Designing a nanobody against a Pseudomonas fimbrial protein

The target is a fimbrial protein from Pseudomonas, and the sequence used may be a single domain of it. The site lies mostly on beta strands and mixes acidic, polar and hydrophobic side chains.

Target sequence: MKALLCTALILVSAYSHGQEITIDEVSAPRTIRLVNHDSAASYFRVKFADLPRTLSAAPMKLEQLSWNATRYPYANVTEQLEVCYYPYGEGRGQVKICDDALPGAAGTSSKFNSLRFGHESTVQIIHKIQGDRQTISPAGNDMISLRIAYQ

Starting nanobody, 122 residues: QVQLQESGGGLVQAGGSLRLSCAASGTISIIKLMGWYRQAPGKERELVAGIGIIGNAKYADSVKGRFTISRDNAKNTVYLQMNSLKPEDTAVYYCAVLRRSYTFDLSNVDYWGQGTQVTVSS

Numbering runs sequentially along each chain and follows no antibody scheme. All structures and binding outcomes here are computed, not measured.

At the start, the binder's CDR2 loop rests on target D24, V26, S66, N68 and M143 to S145. CDR1 forms a salt bridge with target E25, while CDR3 meets target I21, I23, D24 and D50 to P52. Each variant is built from, and compared with, the best design so far, called the working design.

What does G52D+I53L+R100Y+S101A do? In CDR2, G52 grazes target D24, while I53 makes a backbone hydrogen bond to it and packs against target D24, V26 and M143. In CDR3, R100 forms a salt bridge with target D50, and S101 lies against target I23 and D24, pairing backbones with the latter.

Result: The variant underperforms badly in silico and is dropped. No reliable complex is predicted, so contacts cannot show which substitution is responsible.

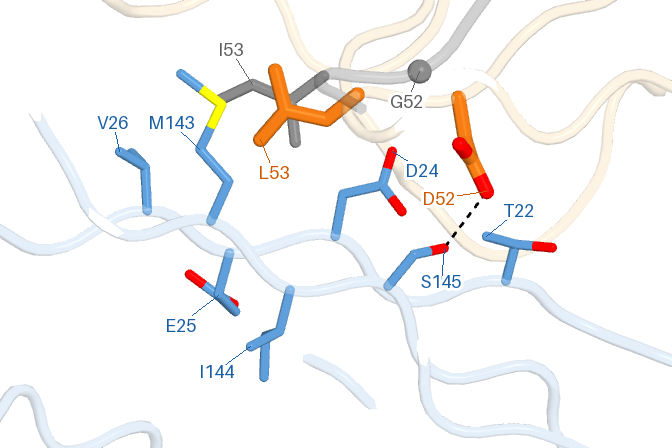
I53L and G52D near target D24, V26 and M143, with old side chains gray, new ones orange and target residues blue. Throughout, dashed lines are the polar contacts of just the one model drawn; only those that persist from model to model count as bonds in the text.

How does G52V+S101D fare? Both original residues meet target D24, G52 only lightly and S101 through packing and a backbone hydrogen bond.

Result: Predicted affinity decreases sharply, and the binder has no clear placement. Valine may crowd a space suited to glycine, or the new aspartate may be repelled by target D24 and E25.

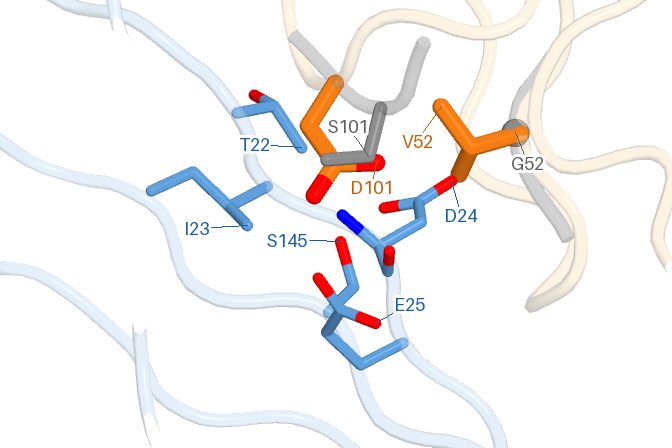
S101D and G52V, overlaid on the earlier design's pose, near target T22 to E25 and S145.

What follows from S101N+Y102G in CDR3? S101 sits against target I23 and D24, and the Y102 ring covers target I21, D50, L51 and P52.

Result: The pair is predicted to improve binding and enters the working design. N101 keeps the packing and hydrogen-bonds to target E25 and the D24 backbone. G102 gives up the ring contacts but forms a backbone-to-backbone hydrogen bond with target T22. Binder L33 also gains target T22, and binder I54 trades target I144 for W67. Glycine may let the loop approach the strand while asparagine adds a hydrogen-bond donor, though their effects are not separated.

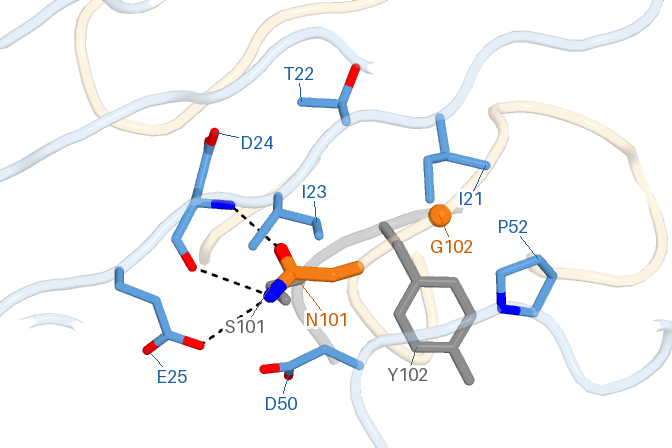
S101N and Y102G beside target I21 to E25, D50 and P52.

What happens with I53Y+I54L in CDR2? I53 contacts target D24 and M143, and I54 rests on target S66, W67, N68, M143 and S145.

Result: The calculation strongly disfavors this variant and finds no convincing complex. A tyrosine ring may be too bulky at 53, and leucine, though as large as isoleucine, branches differently and may fit less well at 54.

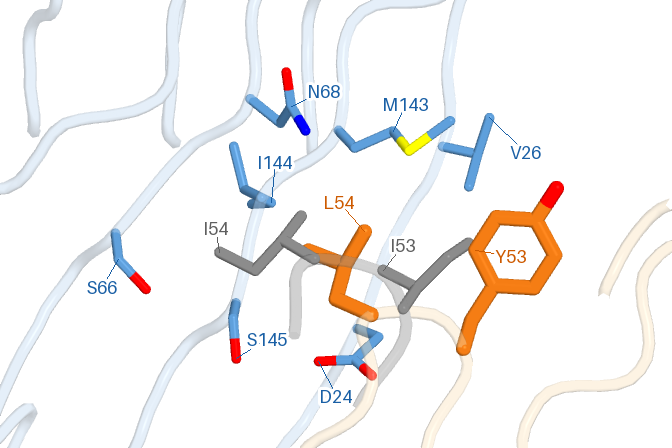
I53Y and I54L among target D24, V26, S66, N68 and M143.

And I53K+I54H, at the same positions? The two isoleucines share target M143, with I53 also bonded through the backbone to target D24.

Result: These substitutions are predicted to impair binding severely, leaving the binder's position uncertain. Charged or polar groups are plausibly poor replacements for hydrocarbon against a methionine, even with an acid nearby.

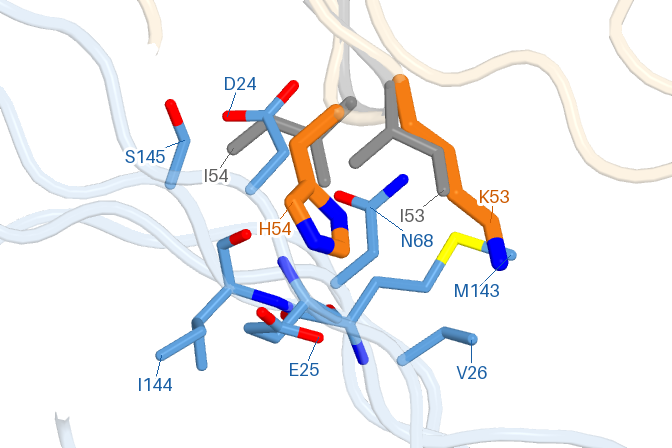
I53K and I54H, superimposed on the earlier design's pose, near target D24, V26, N68 and M143.

What is the effect of I53H+N101Y? I53 packs against target D24 and M143, while N101 touches target I23 and hydrogen-bonds to target D24 and E25.

Result: The variant falls far behind the working design in silico, with no dependable pose. Both substitutions put rings beside target D24, so crowding is a possible cause.

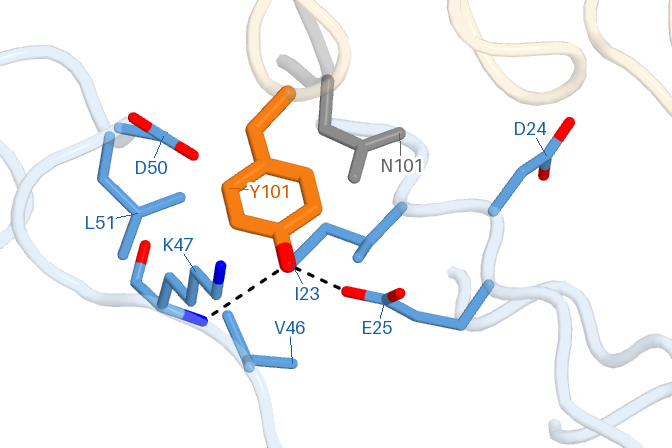
N101Y with target I23, D24, E25 and D50.

How does L33P+I54L+G102S+T103G compare? L33 in CDR1 packs against target T22 and D24, and I54 covers the patch around target W67 and M143. G102 pairs backbones with target T22, and T103 brushes target E20 and I21.

Result: Predicted affinity decreases, so the working design stands. L54 keeps its patch and adds target I144, but P33, S102 and G103 make only glancing contacts, and the backbone bond to target T22 disappears. Binder K32 loses target D24 and E25, and binder N56 loses its hydrogen bond to target S145. The damage may come more from these lost contacts than from the leucine.

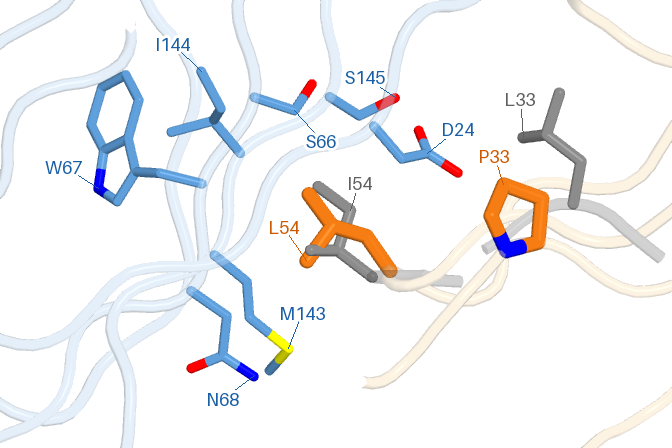
I54L and L33P with target D24, S66 to N68 and M143 to S145.

What about I54V+F104Y? I54 lies on target S66, W67, N68, M143 and S145, whereas F104 in CDR3 only skims target T22.

Result: This variant outperforms the working design in silico and replaces it. V54 holds most of the patch, exchanging target S145 for I144, and binder K32 gains a hydrogen bond to the target D24 backbone. Y104 still only skims target T22, so the contacts do not clearly explain the gain or assign it to either substitution.

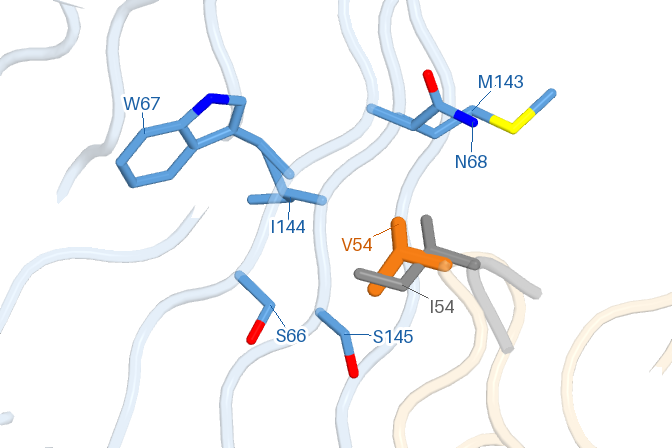
I54V against target S66 to N68 and M143 to S145.

Where does I53Q+N101S lead? I53 touches target D24 and M143, and N101 packs along target I23 and D24, bonding to the latter's backbone.

Result: The pair is predicted to diminish binding greatly, and no trustworthy arrangement emerges. Serine at 101 is compatible with the starting complex, which casts suspicion on the polar glutamine at 53, although the surrounding loop now differs.

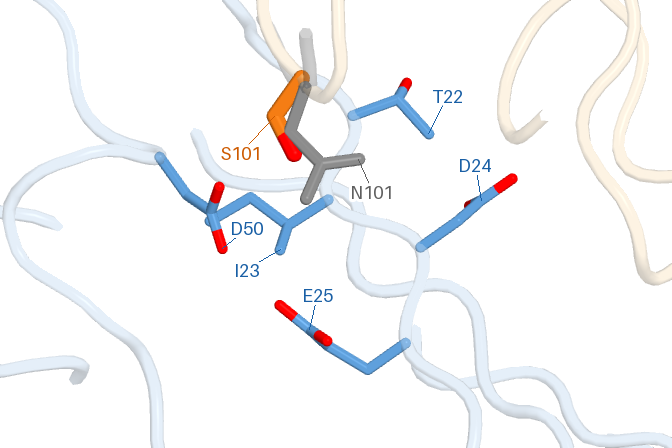
N101S beside target T22 to E25 and D50.

What does N101E+T103E do in CDR3? N101 meets target I23 and D24, and T103 lightly touches target E20 and I21.

Result: Predicted affinity drops steeply, without a well-defined complex. Charge repulsion is a likely reason, since two carboxylates arrive near target E20, D24, E25 and D50.

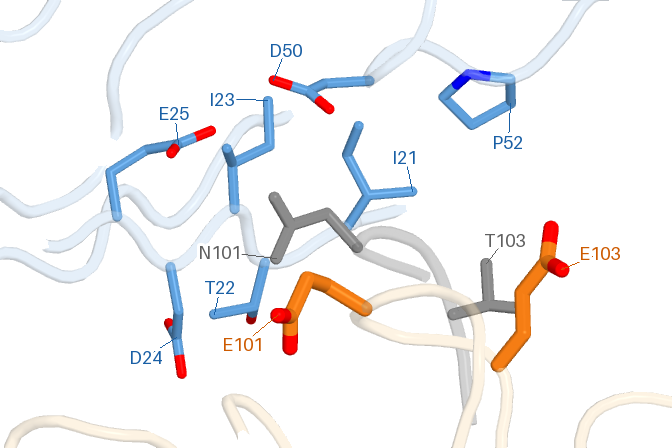
N101E and T103E near target I21 to E25 and D50.

How does G52L+T103S behave? Both original residues make marginal contacts, G52 with target D24 and T103 with target E20 and I21.

Result: It is heavily disfavored by the calculation, which cannot place the binder reliably. Aspartate, valine and leucine at 52 all appear in variants with large losses, suggesting little room for a side chain, though none is tested alone.

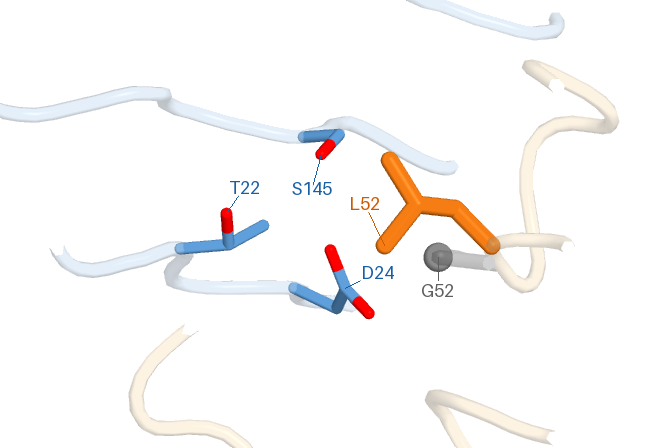
G52L with target T22, D24 and S145.

What comes of I30L+N56P+N101K+Y104R, spanning all three loops? I30 packs against target V26, N56 hydrogen-bonds to target S145, N101 lies along target I23 and D24, and Y104 grazes target T22.

Result: The variant underperforms by a wide margin in silico and yields no credible pose. Adding positive charge near an acidic site is evidently not enough here. Proline cannot reproduce asparagine's side-chain hydrogen bonds, and lysine may be too long at 101.

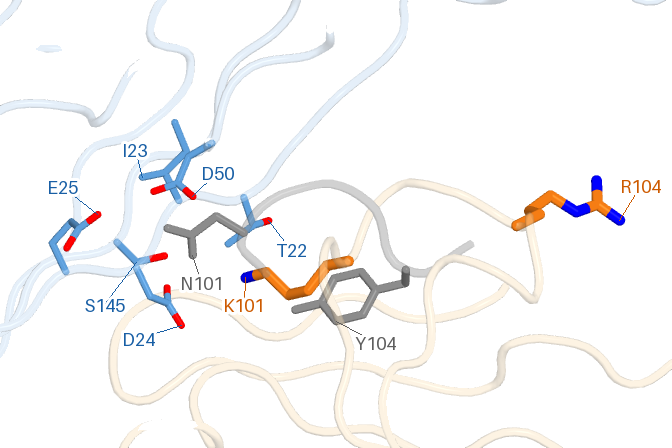
N101K and Y104R, laid over the earlier design's pose, near target T22 to E25 and D50.

What happens with K32R+V54I+L98R+L106E? K32 packs against target D24, bonds to its backbone and forms a salt bridge with target E25. V54 sits on the patch around target M143, while L98 and L106 in CDR3 have no lasting target contact.

Result: The combination is predicted to boost binding and becomes the working design. R32 keeps the lysine's contacts, I54 regains target S145 in place of I144, and R98 hydrogen-bonds to target T22. E106 makes no steady contact. Elsewhere, binder K58 forms a salt bridge with target E20, binder I53 reaches target E25, and binder T103 meets target Y150. Arginine's reach and charge plausibly suit this acidic strand, but no single substitution can take the credit.

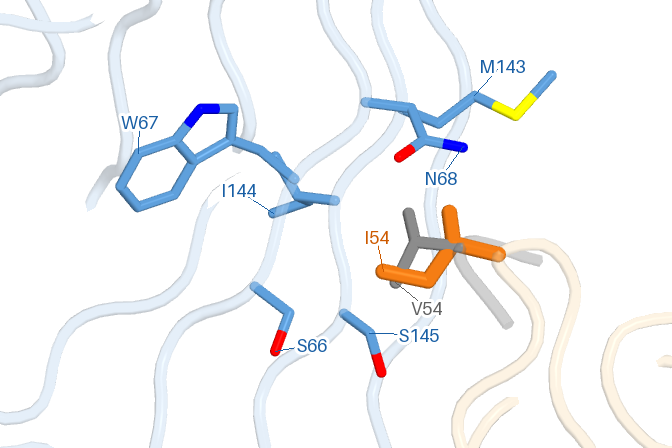
V54I with target S66 to N68 and M143 to S145.

How does T103M+Y104F fare? In the current complex, T103 rests on target Y150, and Y104 packs against target E20 and T22.

Result: Predicted affinity decreases greatly. M103 only brushes target Q19, E20, I21 and Y150, and F104 has no stable contact. Binder R98 loses its bond to target T22, while binder I30 and I54 lose target V26 and W67, respectively, although I54 gains target I144. The longer methionine or the missing tyrosine hydroxyl may shift how the loops sit.

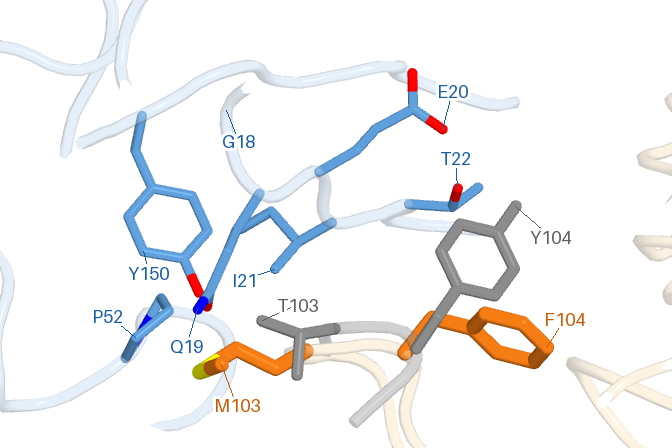
T103M and Y104F near target Q19 to T22 and Y150.

What is the effect of R32E+G102Q? R32 engages target D24 and E25, and G102 shares a backbone hydrogen bond with target T22.

Result: The pair is predicted to impair binding drastically, with no reliable complex to inspect. Glutamate at 32 would face two acids, and glutamine at 102 may obstruct the close approach of the backbones.

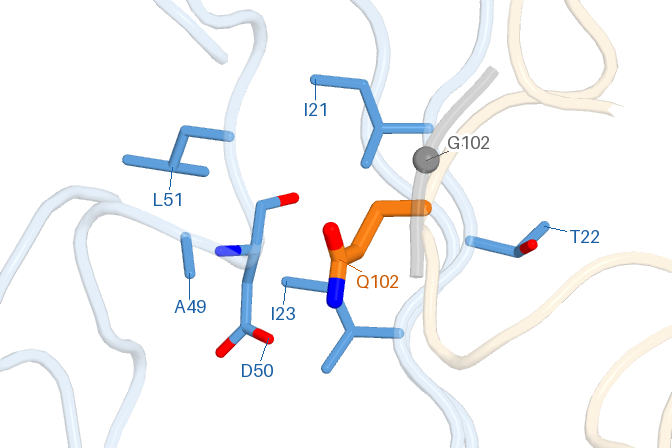
G102Q, overlaid on the earlier design's pose, near target I21 to I23 and D50.

What about R98L+N101R+Y104D+D105Q in CDR3? R98 bonds to target T22, and N101 packs against target I23 and D50 while hydrogen-bonding to target D24, E25 and D50. Y104 lies on target E20 and T22, and D105 has no persistent contact.

Result: The calculation strongly disfavors the variant and leaves its pose unresolved. Several hydrogen bonds are probably disturbed at once, and aspartate at 104 may repel target E20.

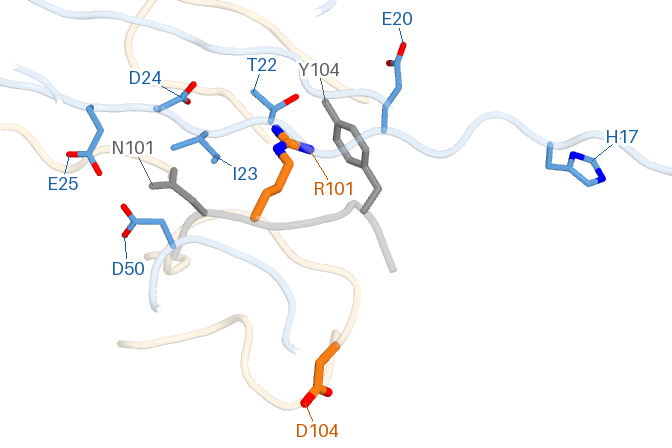
N101R and Y104D with target E20, T22 to E25 and D50.

What does R98L+Y104F do? Both positions return to their starting residues, replacing an arginine bonded to target T22 and a tyrosine packed against target E20 and T22.

Result: The variant underperforms greatly in silico. Neither L98 nor F104 holds a steady contact, and binder I53, I54 and K58 lose target E25, W67 and E20, respectively. The polar groups at 98 and 104 may help seat the wider interface, though their individual shares remain unknown.

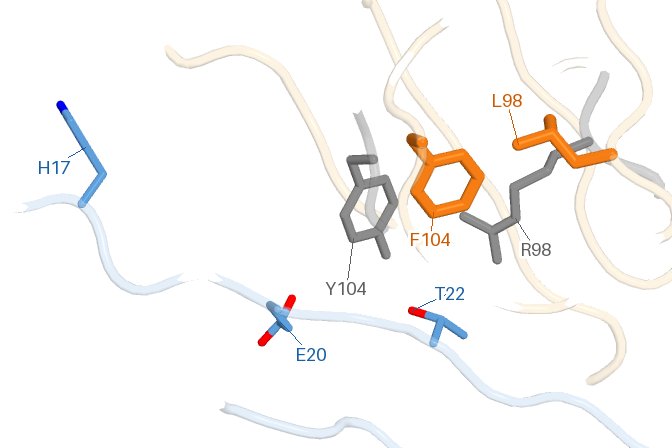
R98L and Y104F beside target H17, E20 and T22.

The best design overall is the one produced by K32R+V54I+L98R+L106E. It differs from the start by K32R+L98R+S101N+Y102G+F104Y+L106E, far outperforms it in silico, and has a confidently predicted interface.

Final sequence: QVQLQESGGGLVQAGGSLRLSCAASGTISIIRLMGWYRQAPGKERELVAGIGIIGNAKYADSVKGRFTISRDNAKNTVYLQMNSLKPEDTAVYYCAVRRRNGTYDESNVDYWGQGTQVTVSS

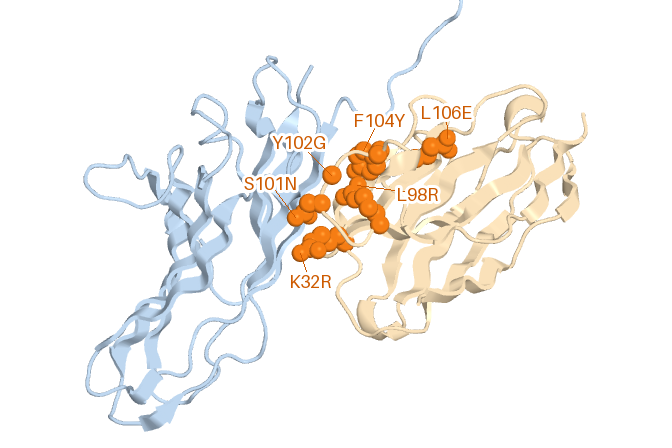
The whole final complex, with the target pale blue, the binder pale orange and side chains that differ from the start as orange spheres.

The predictions favor a binder that lines the target strand from E20 to V26 with hydrogen bonds and well-placed positive charges. Binder R32 pairs with target E25, binder K58 with target E20, and binder R98 with target T22. In CDR3, they favor a compact, neutral asparagine at 101, glycine at 102 for backbone pairing, threonine at 103 against target Y150, and tyrosine at 104 over target E20 and T22. Hydrophobic contact comes from binder I30 on target V26 and from isoleucine at 53 and isoleucine or valine at 54 around target M143, with binder N56 bonding to target S145 alongside.

The predictions disfavor replacing glycine at binder position 52, polar or aromatic residues at 53, acids at 32, 101, 103 or 104, long or bulky side chains at 101, proline at 33 or 56, and removing the polar groups at 98 and 104. Because every variant combines substitutions, these preferences are inferences from combinations, and are firmest where several variants agree.